# Design review: a helical minibinder for a PEP-CTERM protein

The binder covers a patch of strands and loops on a PEP-CTERM protein-sorting domain-containing protein from Sphingomonadales. Phenylalanines and leucines share this surface with serine, asparagine and glutamine.

Target sequence: MKKLALGMVTAMVLAASPAYAAPLLFNFSGPSGTAVFQLDSNPMPAFSQTFLGSDQFSFNNVAGTFGGVAGTASTVSFGNGLFSSLSINAANLGFTQFNAPTLFSGSPGNPTFLTGSFTLINPFFGNGQLTISPITAAVPEPTTWAMMVLGMGVVGFAMRRRRAVTTRVTYAA

Starting binder, 81 residues: DKEVSRLIKALQAKADNAKSEEERKNYYEILKTFFDIVMAYRKLKPIFDDDDYDDDYEDYKIYKYFKKEYKKIIKKVKKVL

Backbone model:
């Protein structure tokens, strides 16, 4: 059934998406404190997997403000299905792990975050709220923008040839 | 339940009192793994309280896996505390 055909197409400068790695602001508020950090809208996570039809991915050493203190989270994780939707491991933020509607689309190895406001569910110490929003609507100068797109497009294309895991876990989704 | 909440709070206290960043990270990794297993188990449990297991055999196998992991991680957490 095909495949590879898309791997040879390189004239896609025209089909550019406006999401050329625009950063998103993640604003979390919960019973154990708050977290504010940034991630690219279409990142390459440090770790990703699909297990029993559920997807998970995570980032290491995420800079931000955790518990009101500037620092780093050792790990920030996202998932669907059987995995927690959001988990934050940071020193000045209490235990933070929640379920929610899926916060991303696409493969766990190259996900695209959704924007909006999400209620986070935790039956042990209370619910939280996560807002994922664009940081700026402003676009960099056109020349800078074009150079970034061209450079990243070539590398990103070569690295994004992952098997999409189209696993349907119909248990909880 | 109350036992899970107690263990979570104890692990947080251990992490807060850790003498090194490595030790703190280890307790948080244990805490994350513990919570992931607990949440997975809790997501699966209502399905088996509601439905015929024959129709959802794959769900039953996944449930048994997480039920087993849930028991194992509780023992492991109690040892670390």
């Amino acid at each position: 059934m095909k495949k590879l055909a898309l791997g040879m197409v390189t004239a896609m400068v025209l089909a550019a998406s406006p999401a050329y790695a625009a950063p998103l602001l993640f604003n979390f508020s919960g019973p154990s404190g708050t977290a504010v950090f940034q991630l690219d809208s279409n990142p390459m996570p440090a770790f990703s997997q699909t297990f029993l039809g559920s997807d998970q991915f995570s980032f290491n050493n995420v800079a931000g403000t955790f518990g009101g203190v500037a620092g780093t989270a050792s790990t920030v994780s996202f998932g669907n299905g059987l995995f927690s939707s959001l988990s934050i491991n940071a020193a000045n933020l209490g235990f933070t792990q929640f379920n929610a509607p899926t916060l991303f689309s696409g493969s766990p190895g190259n996900p695209t975050f959704l924007t909006g406001s999400f209620t986070l569910i935790n039956p042990f110490f209370g619910n939280g709220q996560l807002t994922i929003s664009p940081i700026t609507a402003a676009v960099p100068e056109p020349t800078t923008w074009a150079m970034m797109v061209l450079g990243m497009g070539v590398v990103g294309f070569a690295m994004r040839r992952r098997r999409a895991v189209t696993t349907r876990v119909t248990y909880a989704a | 339940d109350k036992e899970v909440s107690r263990l979570i709070k104890a692990l947080q206290a251990k992490a807060d009192n850790a003498k090194s960043e490595e030790e703190r990270k280890n307790y948080y990794e244990i805490l994350k793994t513990f919570f992931d297993i607990v949440m997975a188990y809790r997501k699966l449990k209502p399905i088996f309280d509601d439905d015929d297991y024959d129709d959802d055999y794959e769900d039953y196998k996944i449930y048994k896996y997480f039920k087993k992991e849930y028991k194992k991680i509780i023992k492991k957490v109690k040892k670390v505390l």

All complexes described here are models, and every binding outcome is a prediction drawn from them, with nothing measured.

At the start, binder helix 1 lies against target F95 and F124, helix 2 crosses the strands toward the target's L82 loop, and helix 3 meets target F51 and L52. Each step modifies the running best and is compared with it.

## 1. R24M, I47M, F66P

These substitutions are predicted to destabilize the complex and are dropped. Originally, binder R24 touches target A91, binder F66 rests on target F51, and binder I47 has no steady partner. The variant cannot be placed reliably. Proline may disrupt helix 3, though its effect is not isolated.

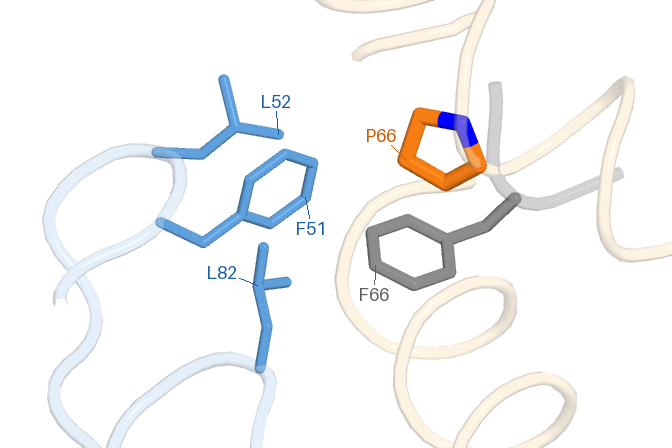
Binder F66P beside target F51, L52 and L82, with the old side chain gray, the new one orange and target residues blue. The close-ups each come from a single predicted structure, whose polar contacts are dashed; the description keeps to bonds found in a majority of the models.

## 2. Y28N, E29Q, V38T

This set is computed to be unfavorable, so the start remains the running best. Binder Y28 only grazes target A90, A91 and L93, binder V38 meets target F124, and binder E29 makes no lasting contact. No dependable pose emerges afterward. A threonine hydroxyl may suit the target's ring less than valine's methyl does.

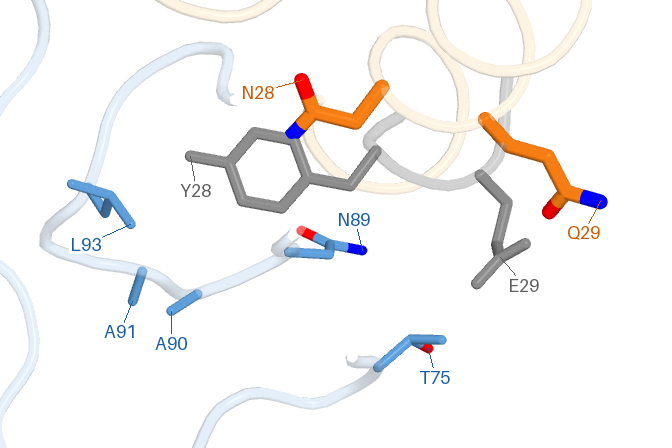
Binder Y28N and E29Q near target T75, N89, A90, A91 and L93.

## 3. I8Y, E29N, F66I

Together these are predicted to stabilize the complex greatly, and all are carried forward. On helix 1, I8 touches target F95, whereas Y8 reaches target F124 and F125 and hydrogen-bonds to target N122. Binder N29 stays out of contact, and binder position 66 trades target F51 for a glancing touch on L82. Helix 2 also gains contacts. Tyrosine's ring and hydroxyl plausibly suit this aromatic and polar loop, but the gain belongs to the set.

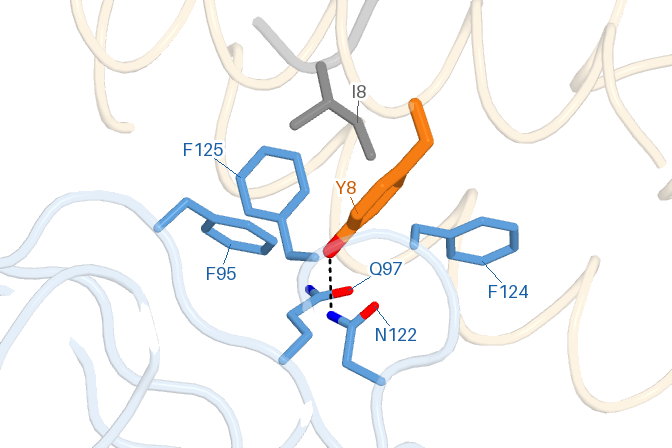
Binder I8Y among target F95, Q97, N122, F124 and F125.

## 4. L31A

L31A is computed to be favorable and joins the running best. Both side chains contact target F95 from helix 2. With alanine, binder L11 also reaches that ring, and binder Y28 moves from target T75 and S77 to I88. A smaller residue may let its neighbors settle more closely on the strands.

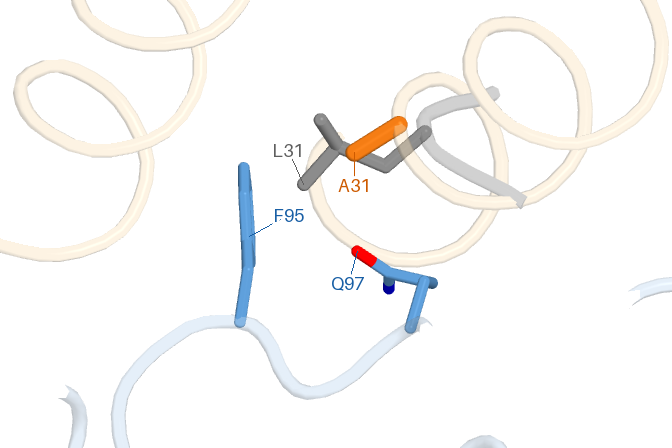
Binder L31A beside target F95 and Q97.

## 5. A31Q, K32F

The pair is predicted to destabilize the complex and is set aside. Binder Q31 only brushes target F95, where alanine sits against it. Binder F32 keeps lysine's contact with target S87 but exchanges target Q97 for F95. Binder Y8, L11 and Q12 all lose that ring, suggesting that added bulk crowds out helix 1.

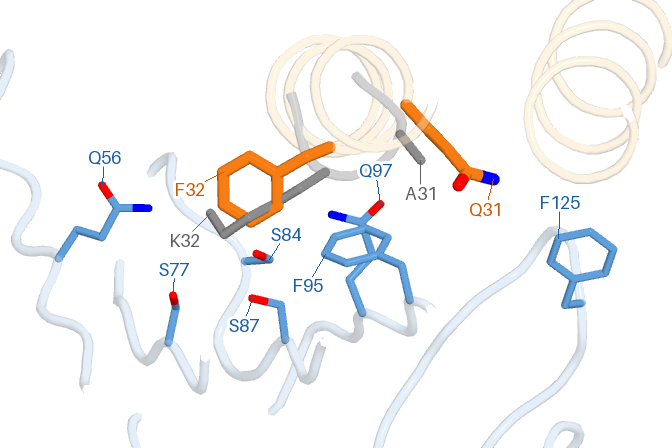
Binder A31Q and K32F near target S87, F95 and Q97.

## 6. Q12F, K25E

The computed effect is favorable, and both substitutions are kept. Binder F12 meets target F95 and F125, as glutamine does, but offers them an aromatic face. On helix 2, K25 touches target S74, while E25 hydrogen-bonds to target N89. Better nonpolar packing, the new bond or both could be responsible.

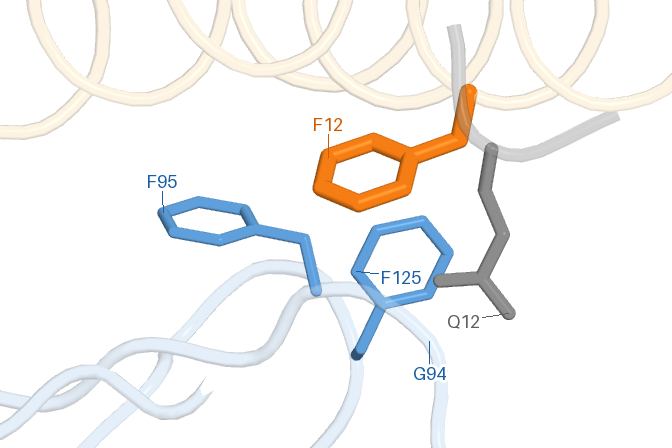
Binder Q12F beside target G94, F95 and F125.

## 7. F12L, F35V, I66M

A large destabilization is predicted, leaving the running best unchanged. Beforehand, binder F35 on helix 2 nestles among target S84, Q97, F98, N122 and F124. Binder F12 spans target F95 and F125, and binder I66 meets target L82. The variant has no reliable placement, so lost aromatic packing is only a plausible cause.

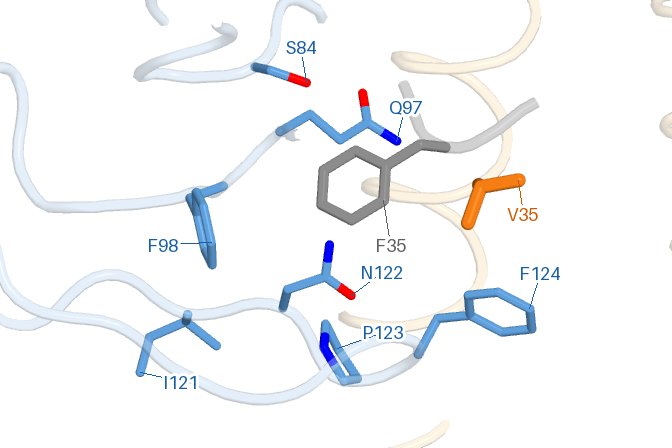
Binder F35V among target S84, Q97, F98, N122 and F124.

## 8. F12L

Alone, F12L is computed to be unfavorable and is not retained. Leucine keeps target F125 but loses F95, and binder F35 loses target N122. Phenylalanine's broader surface appears better suited to bridging the target's rings.

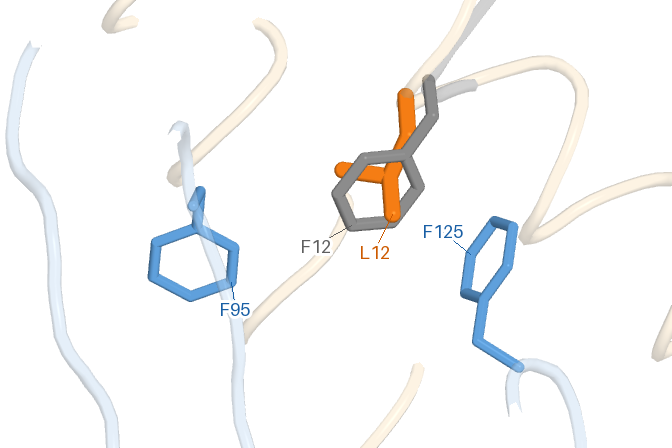
Binder F12L beside target F95 and F125.

## 9. D36K

This charge reversal on helix 2 is predicted to destabilize the complex severely and is discarded. Binder D36 lies against target F83 and hydrogen-bonds to both the backbone and side chain of target S84. Lysine yields no trustworthy pose. Being longer and unable to accept hydrogen bonds, its side chain probably cannot reproduce that fit.

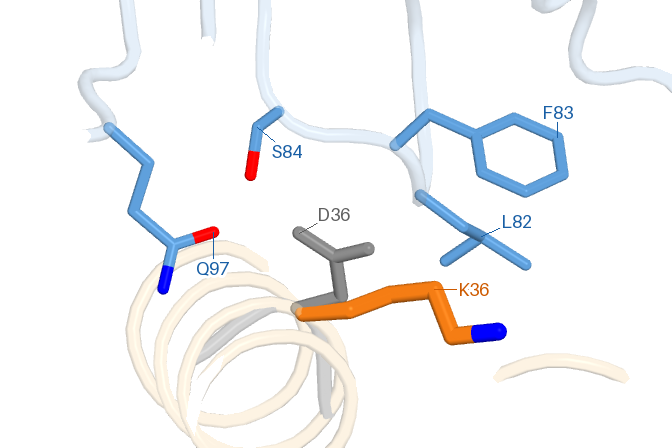
Binder D36K near target L82, F83, S84 and Q97.

## 10. Y8V

Y8V is computed to be strongly unfavorable, so tyrosine stays. Valine retains target F125 and picks up F95, but gives up target F124 and the hydrogen bond that tyrosine now makes to target Q97. Binder I62 also loses target L52 and L82. A short, branched residue apparently lacks the reach needed here.

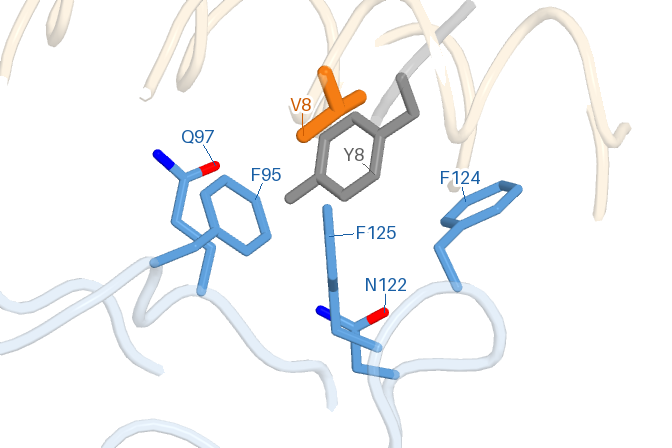
Binder Y8V among target F95, Q97, F124 and F125.

## 11. S5A, F12R, K32F

The prediction is a large destabilization, and none of these is kept. Binder position 5 touches target F124 either way. Binder R12 holds target F95 but loses F125, while binder position 32 shifts from target F95 to N89 and Q97. Placing a charge where a ring joins two phenylalanines may contribute.

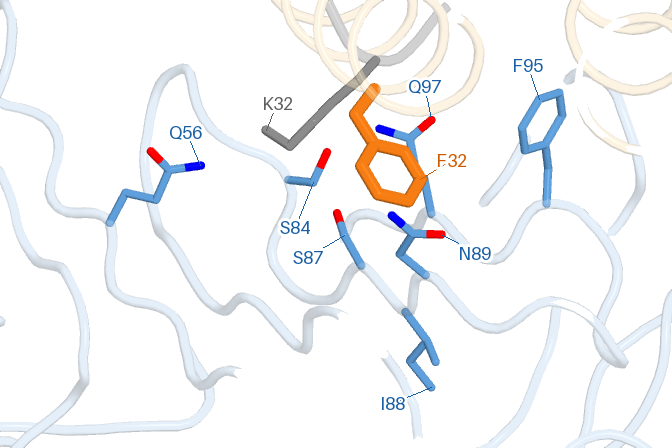
Binder K32F near target S87, N89, F95 and Q97.

## 12. F35V, D36L

This pair is computed to be highly unfavorable and is dropped. The binder adopts a different pose, in which V35 retains only target F124. Binder L36 leaves aspartate's partners, target F83 and S84, for Q97, N122, P123 and F124. Removing a ring and the adjacent hydrogen bonds together probably unseats helix 2.

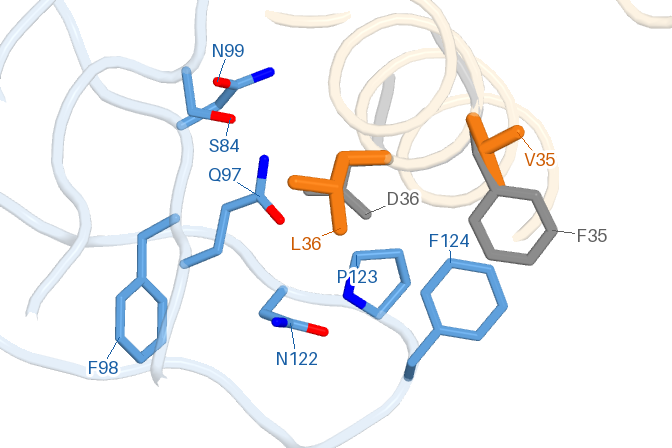
Binder F35V and D36L near target S84, Q97, N122 and F124, with the old binder laid onto the new pose.

## 13. Y8F, F12R, Y28F

These changes are predicted to destabilize the complex, and the running best stands. Binder F8 keeps target F124 and F125 but lacks the hydroxyl that bonds to target Q97. Binder R12 retains target F95 and F125 and bonds to target S32, while binder F28 adds target I88 and N89 to F95. The new contacts apparently fail to offset the losses, which include packing by binder S5, K9 and K32.

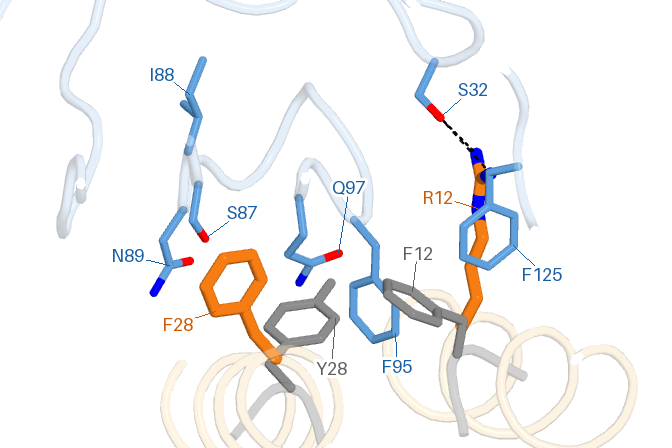
Binder Y28F and F12R near target S32, I88, N89, F95 and F125.

## 14. F12S, Y28Q, K32F

The combination is computed to be very unfavorable and is not adopted. Binder S12 still touches target F95 and F125, binder position 28 moves from target F95 to N89, and binder F32 adds target S87, N89 and Q97. Meanwhile, binder E25 loses its bond to target N89, and binder F35 and D36 shed some packing. Reduced aromatic cover from binder positions 12 and 28 may matter.

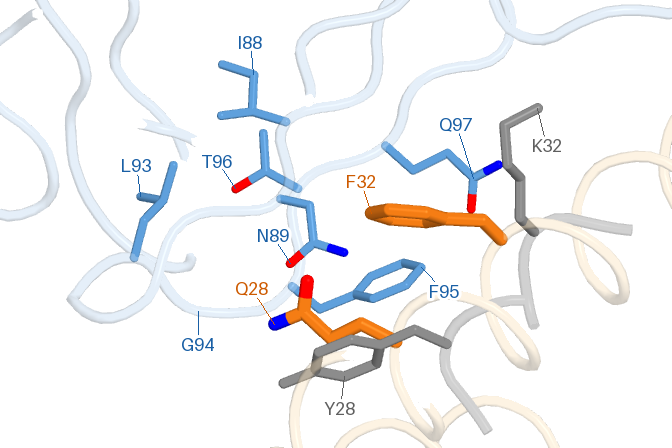
Binder K32F and Y28Q near target I88, N89, F95 and Q97.

## 15. K9S, E25Y, M39G

Destabilization is predicted, so the set is left behind. Binder S9 loses lysine's hydrogen bond to the target F124 backbone and only skims F125. Binder Y25 loses the bond to target N89, and binder G39 gives up methionine's contacts with target N99 and P123. Any of these losses could contribute, as could glycine's tendency to loosen helices.

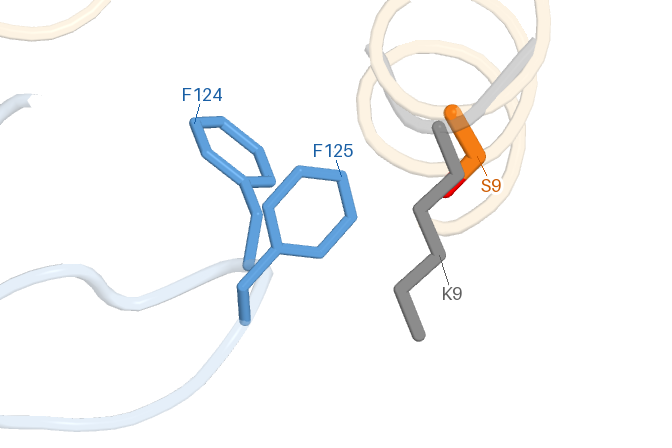
Binder K9S beside target F124 and F125.

## 16. F35L

F35L is computed to be strongly unfavorable, and phenylalanine remains. Its ring contacts target S84, Q97, F98, N122 and F124, whereas the leucine variant cannot be positioned with confidence. Hydrophobicity alone seems insufficient, and the ring's size and flatness probably matter.

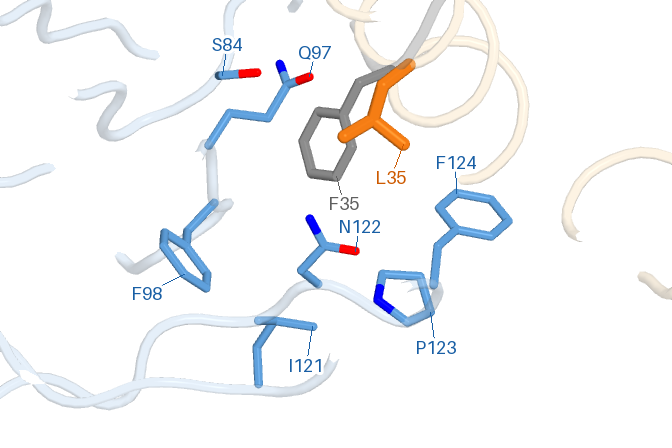
Binder F35L among target S84, Q97, F98, N122 and F124.

## 17. F35V, I62L

The two are predicted to destabilize the complex greatly, and neither is kept. In the running best, binder F35 sits between target S84 and F124, and binder I62 rests on target L52 and L82. The variant's pose is uncertain. The result fits a need for the ring but leaves the effect of I62L unresolved.

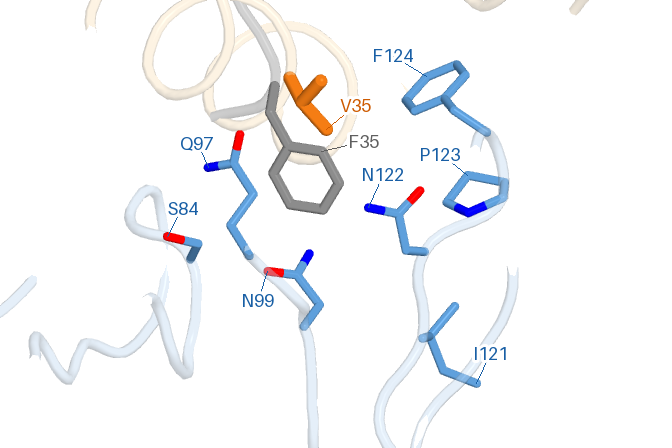
Binder F35V near target S84, Q97, N122 and F124, with the variant laid onto the earlier design's pose.

## The best design and what the target favors

The best design is the one from step 6, carrying I8Y, Q12F, K25E, E29N, L31A and F66I. Its complex is predicted to be far more stable than the starting one, and its interface is modeled with confidence.

Final binder: DKEVSRLYKALFAKADNAKSEEERENYYNIAKTFFDIVMAYRKLKPIFDDDDYDDDYEDYKIYKYIKKEYKKIIKKVKKVL

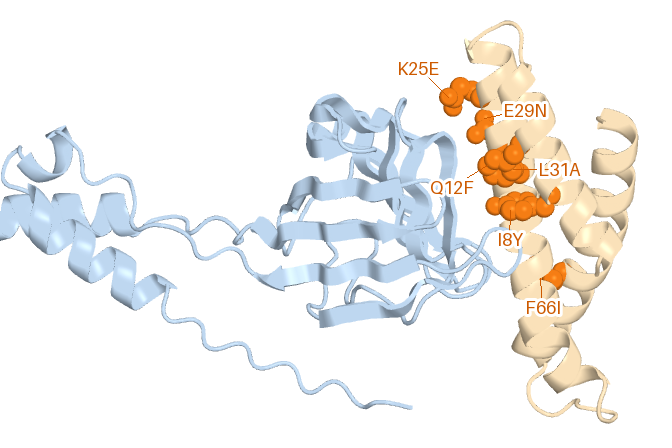
The final complex, with the target pale blue, the binder pale orange and side chains that differ from the start as orange spheres.

The predictions favor aromatic side chains against this target's phenylalanines. Single substitutions support binder Y8 for reaching target F124 and F125 while bonding to Q97, binder F12 for bridging target F95 and F125, and binder F35 for the site around target Q97, F98 and N122. They also favor a short hydrogen-bond acceptor, binder D36, at target S84, and a small residue, binder A31, against target F95.

Support for binder K9, E25, Y28, K32 and M39 is weaker because it comes from combined substitutions. The same caution applies to helix 3, whose I62, Y65 and I66 cover target F51, L52 and L82.

On the binder, the predictions argue most clearly against aliphatic replacements at 8, 12 and 35 and against lysine at 36. Every combination containing K32F or F12R is also computed to be unfavorable, as are those introducing proline or glycine into a helix, although none of these substitutions is tested alone.